A proline sits in a surface loop just ahead of a short strand, marking the site on this target, an NAD-dependent epimerase/dehydratase domain-containing protein. All structures and outcomes described here are computed predictions, and none comes from an experiment.

Target sequence: MTSQTILITGGAGFIGSHLAKRLIEEGHEVIIIDNFNPYYDPSLKEARISHLLKDLPYTLYRIDLEDFEAVQKVFETHAIDLIAHQAAQAGVRYSIENPLVYGQSNLIGTLNLLELAKQYHIKGFILASSSSVYGDATSFPIKETDETDKPISLYAATKKSCELLAYSYHHLFELPVTCLRYFTVYGPWGRPDMAIFSFTKSAFEGTPIDVYGQGDMARDFTFIDDLVDGIVKALEKQLPWAVLNLGRGQAQPLMDFITSIETHSGKSLQKNFLDMQPGDVQKTWADITQAKTLLSFEPKTSIDEGVQSFVTWYKNFYDV

The starting minibinder, 64 residues long: GLYEIIHDFWAKSSDDDDDVNEDGLKLKRNTVYIPVDDDMTDEEIEEEAEDVANKLFFGPYDKF

Each candidate is made from the current lead, initially this starting design, and compared with it. Residues belong to the binder unless marked as the target's.

## Candidate 1

T31 pairs its backbone with target Y58 and L60, V32 touches target L60, and helix residue L56 meets target E46 and I49. What do T31I, V32I and L56M do?

Predicted binding is about the same, so the lead stays. I31 keeps the pairing, I32 adds target R62, and M56 adds target F36 and L60. These hydrophobic replacements seem tolerated, but their extra contacts bring no clear benefit.

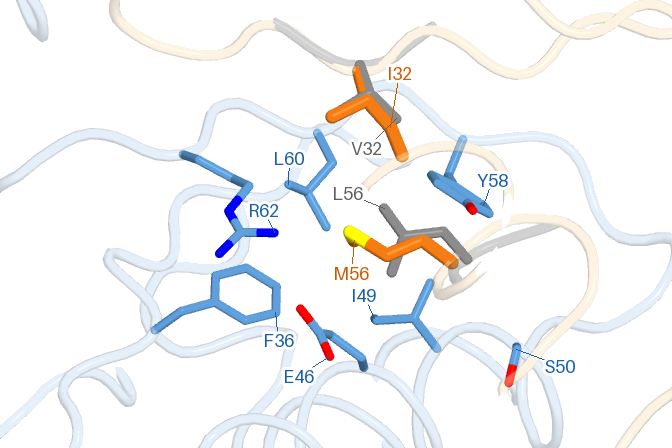
L56M and V32I are shown near target F36, E46, I49, L60 and R62, with old side chains gray, new ones orange and target residues blue. Only one of the repeated predictions is pictured each time, with dashes for its possible hydrogen bonds; some don't hold up in repeat predictions, and the text doesn't count them.

## Candidate 2

On the first strand, L2 rests against target Y61 and I63, and F9 against target D55 and L56. How do L2M and F9M fare?

This candidate is predicted to bind worse. M2 retains only target I63, and M9 just grazes target D55. Flexible methionines may fit these surfaces less snugly, though either mutation could be responsible.

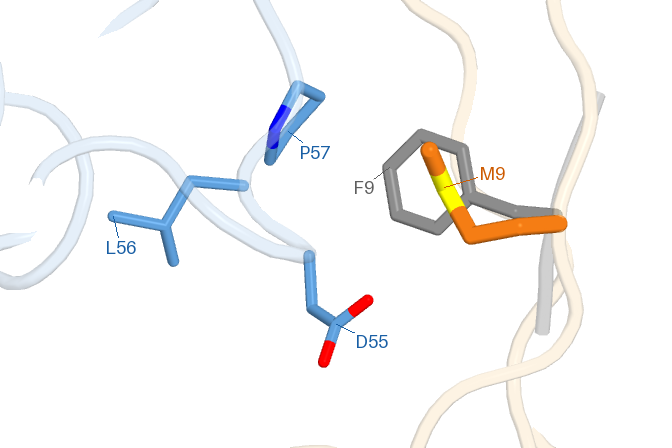
F9M is shown beside target D55, L56 and P57.

## Candidate 3

What happens with F9S and K28F, where F9 covers target D55 and L56, and second-strand K28 touches target P57?

The pair is expected to bind worse. S9 scarcely reaches target D55, while F28 spreads across target D55, L56 and P57. A ring at position 28 apparently cannot stand in for the one removed at position 9.

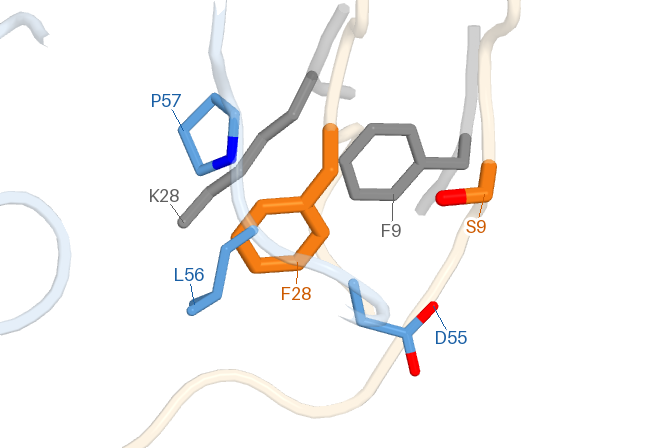
K28F and F9S appear with target D55, L56 and P57.

## Candidate 4

F9 lies on target D55 and L56, and V32 on target L60. What comes of F9Q and V32A?

Predicted binding is far worse, and the binder cannot be placed reliably on the target. With no contacts to inspect, one plausible cause is the loss of hydrophobic bulk from both strands at once.

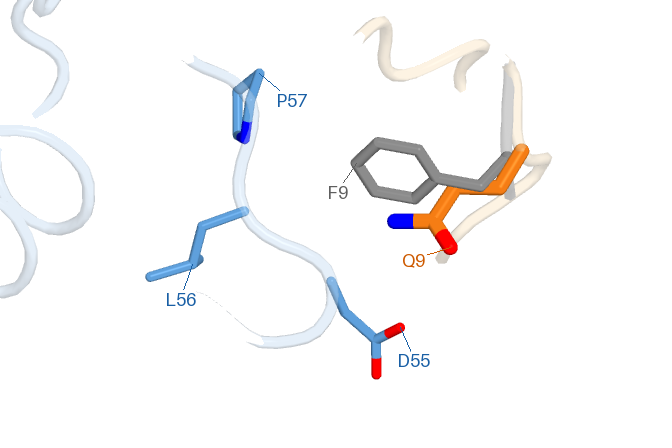
F9Q is shown with target D55, L56 and P57.

## Candidate 5

How does F9M do alongside R29K, given that F9 contacts target D55 and L56 while second-strand R29 only brushes target P57 and Y58?

The result is worse predicted binding. K29 remains marginal, and M9 touches target D55, L56 and P57, so the contacts do not explain the drop. A flat, rigid ring may suit this loop better than a flexible chain.

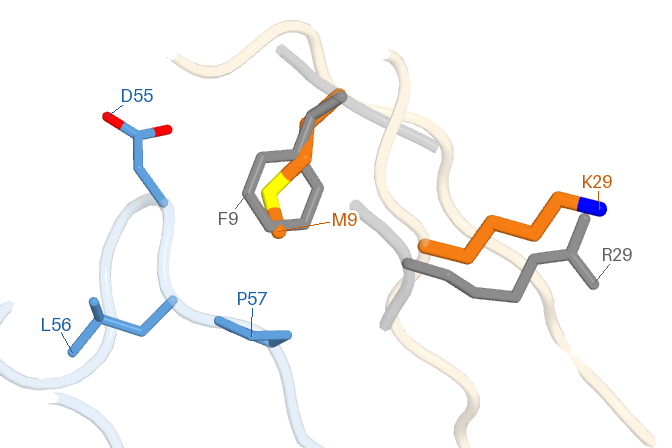
F9M and R29K appear near target D55, L56 and P57.

## Candidate 6

F9 meets target D55 and L56, whereas F64, at the chain's end, has no lasting contact. What follows from F9V and F64L?

The design is predicted to bind worse. V9 touches only target P57, and L64 finds no steady partner. Valine is hydrophobic but probably too short to cover what phenylalanine does.

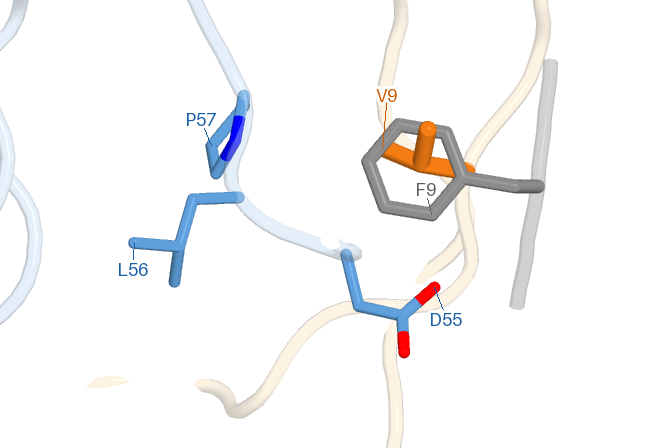
F9V is drawn with target D55, L56 and P57.

## Candidate 7

What about F9S and F64Y, which change the same ring on target D55 and L56 and the same unengaged end residue?

Binding is predicted to be far worse. Neither new side chain holds a contact, and the hydrogen bond from N30 shifts from the backbone of target Y58 to that of target L56. Losing the F9 ring likely contributes, but the contacts leave the size of the drop unexplained.

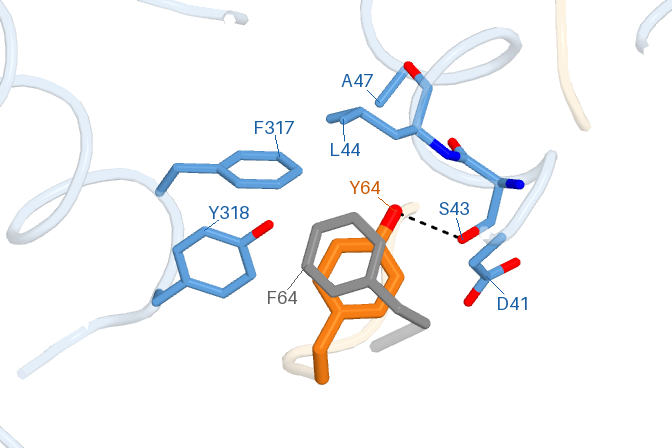
F64Y is shown near target S43, L44, A47, F317 and Y318, with the old binder laid onto the new pose.

## Candidate 8

N30 hydrogen-bonds to target Y58, and loop residue D62 has no steady contact. Y33 touches target T59 and Y61 while pairing its backbone with target L60 and R62. Where do N30Y, Y33P and D62F take the design?

They give far worse predicted binding, with no dependable placement. Proline lacks the backbone NH used in strand pairing, which makes Y33P the natural suspect, although it is not tested alone.

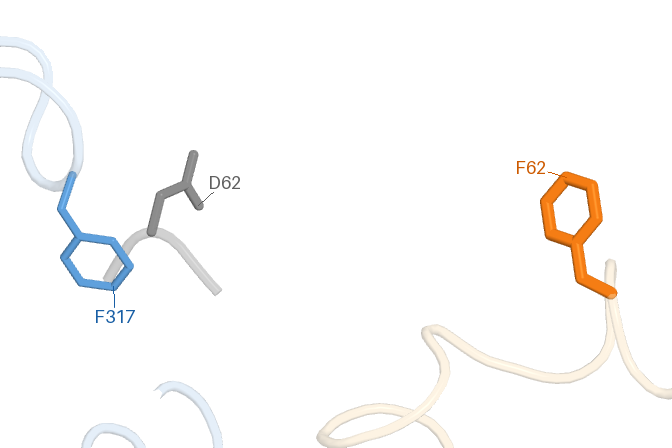
D62F appears near target F317, with the variant laid onto the earlier design's pose.

## Candidate 9

Y33 lies against target T59 and Y61, L56 against target E46 and I49, and F64 has no firm partner. What is the effect of Y33H, L56Y and F64L?

This combination is predicted to bind worse. H33 keeps the strand pairing and hydrogen-bonds to target Y61 but loses target T59. Y56 hydrogen-bonds to target E46 and R62. Such surface bonds compete with water and may not repay the lost packing.

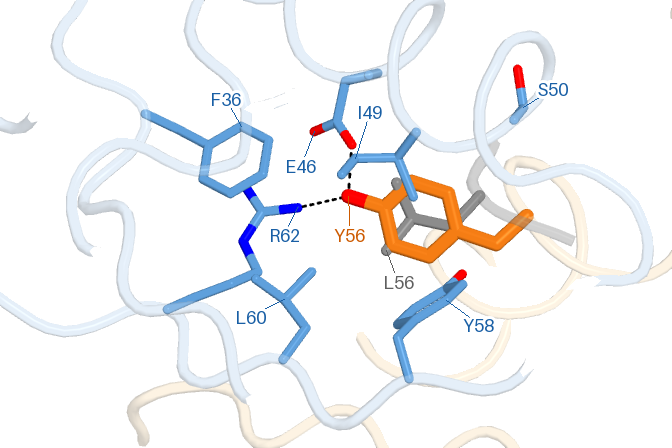
L56Y is shown among target E46, I49, L60 and R62.

## Candidate 10

First-strand A11 touches target D55, L56 meets target E46 and I49, and F64 remains unengaged. How do A11V, L56E and F64N turn out?

Modelled binding is worse. V11 keeps its contact and N64 gains none. E56 forms a salt bridge with target R62 but sits close to target E46, where repulsion between like charges may outweigh that gain.

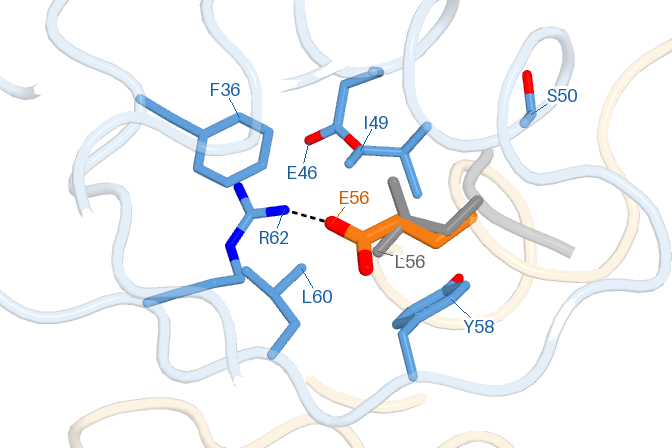
L56E is shown among target E46, I49, L60 and R62.

## Candidate 11

Loop residue S14 makes no steady contact, and K28 touches target P57. What do S14I and K28Y bring?

This candidate is predicted to bind better and becomes the current lead. I14 reaches target E25 and P57, Y28 rests on that same proline, and N30 gains a hydrogen bond to the backbone of target L56. Surrounding the proline ring with nonpolar surface probably helps, though the two mutations cannot be credited separately.

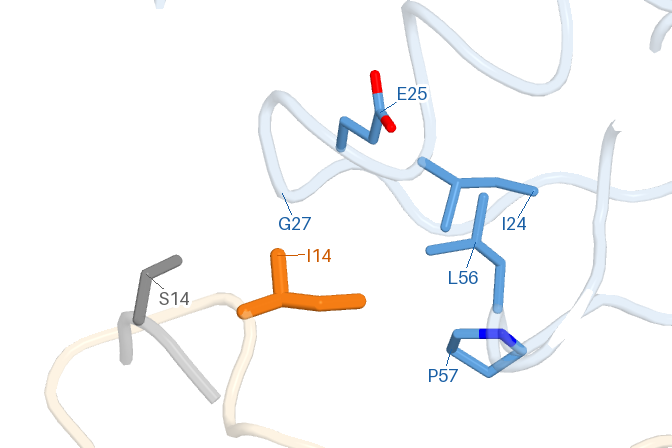
S14I is drawn with target I24, E25, G27, L56 and P57.

## Candidate 12

Neither D15 in the loop nor E47 in the helix holds on to the target. Do D15S and E47A matter?

Predicted binding is essentially unchanged, and the lead is kept. Neither replacement makes a steady contact, suggesting that these charges contribute little to the interface.

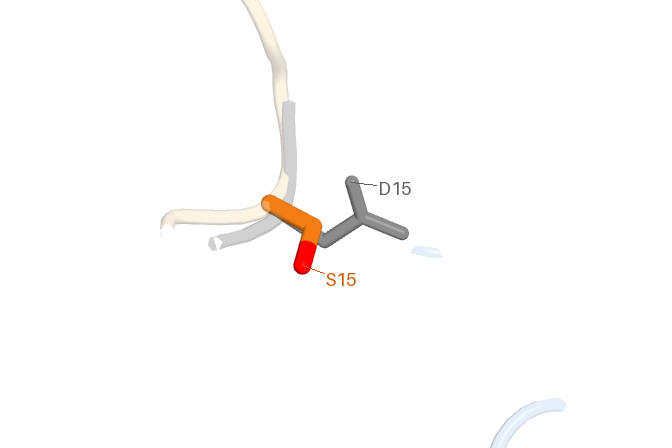
D15S is shown with no target residue near enough to draw.

## Candidate 13

In the current lead, F9 spans target D55, L56 and P57, and V32 touches target L60. What results from F9A and V32A?

The design is expected to bind far worse. A9 loses contact, A32 hardly reaches target L60, and the unchanged I14 lets go of target E25 and P57. The larger side chains may therefore also help position the binder's loop.

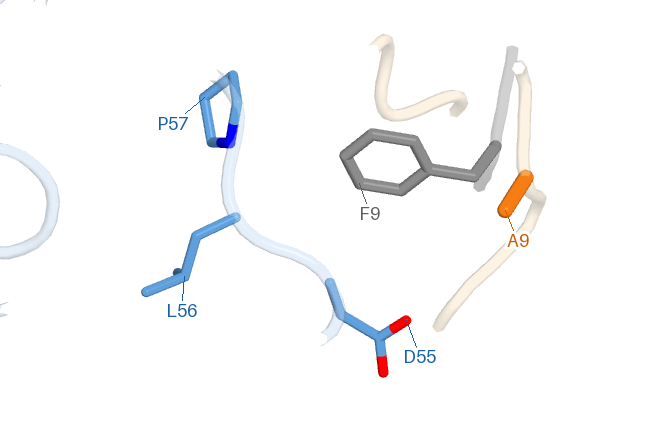
F9A appears beside target D55, L56 and P57.

## Candidate 14

Helix residue F58 has no lasting contact, and D62 skims target S43. How do F58L and D62N compare with the lead?

They leave predicted binding about level and are not carried forward. L58 brushes target S50 and N62 has no steady partner, so both positions seem peripheral here.

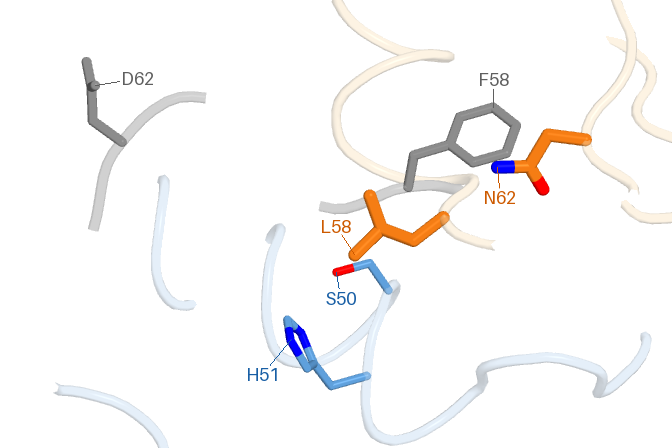
D62N and F58L appear near target S50 and H51, with the old binder laid onto the new pose.

## Candidate 15

Among the loop residues, D15 and V20 lack steady contacts, while P60 rests on target E46 and A47. What happens with D15S, V20L and P60D?

Binding is predicted to be better, making this the current lead. None of the new side chains holds a contact, but binder Y61 now lies against target E46 and A47 and hydrogen-bonds to target H51. Removing the proline may free the loop to settle differently, although the other mutations could contribute.

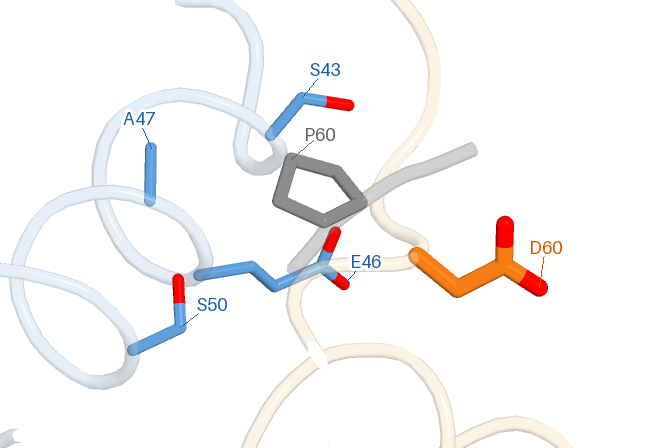
P60D is shown with target S43, E46, A47 and S50.

## Candidate 16

Y33 contacts target T59 and Y61 from within the paired strand, and I34 leans on target R62. What do Y33F and I34H do?

Predicted binding is far worse, with no trustworthy placement, so the lead stands. Phenylalanine keeps the ring, so losing the strand-favoring, hydrophobic isoleucine seems the likelier cause, but a role for the tyrosine hydroxyl cannot be excluded.

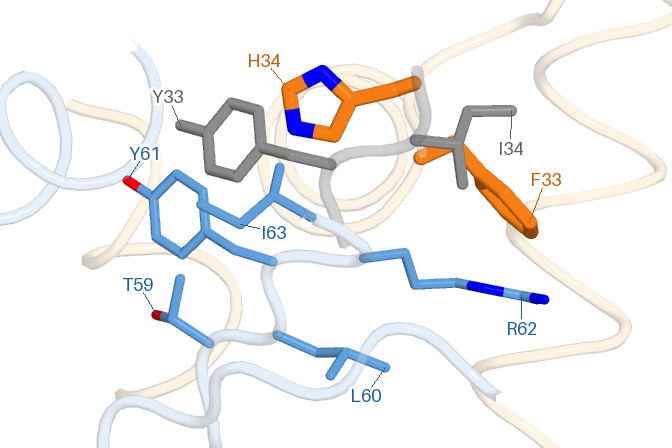
Y33F and I34H appear along target T59 to I63, with the variant laid onto the earlier design's pose.

## What does this target want from a binder?

The best design is candidate 15, which carries S14I, D15S, V20L, K28Y and P60D and is predicted to bind far better than the start.

Its sequence: GLYEIIHDFWAKSISDDDDLNEDGLKLYRNTVYIPVDDDMTDEEIEEEAEDVANKLFFGDYDKF

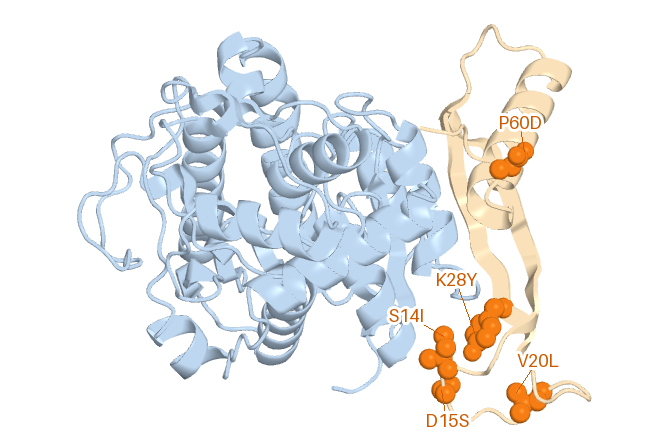
The whole final complex shows the target in pale blue and the binder in pale orange, with side chains that differ from the start as orange spheres.

The predictions favor a binder that pairs a strand with the target's own, joining the backbones of T31 and Y33 to target Y58, L60 and R62. Hydrophobic V32 and I34 and the ring of Y33 support that pairing, with L2 covering target Y61 and I63.

Around target P57, they favor nonpolar and aromatic cover from F9, I14 and Y28. Every candidate that replaces F9 is predicted to bind worse, though each also carries another mutation.

Along the target's helix, they favor an uncharged, hydrophobic residue such as leucine or methionine at binder position 56, and a tail that lies against the surface. In the final model, binder Y61 hydrogen-bonds to target H51, and F64 nestles among target S43, L44, A47, F317 and Y318.

Judging from combined mutations, the predictions argue against shrinking positions 9 and 32, putting proline or histidine in the paired strand, and placing a negative charge beside target E46. Added contacts alone do not ensure better predicted binding.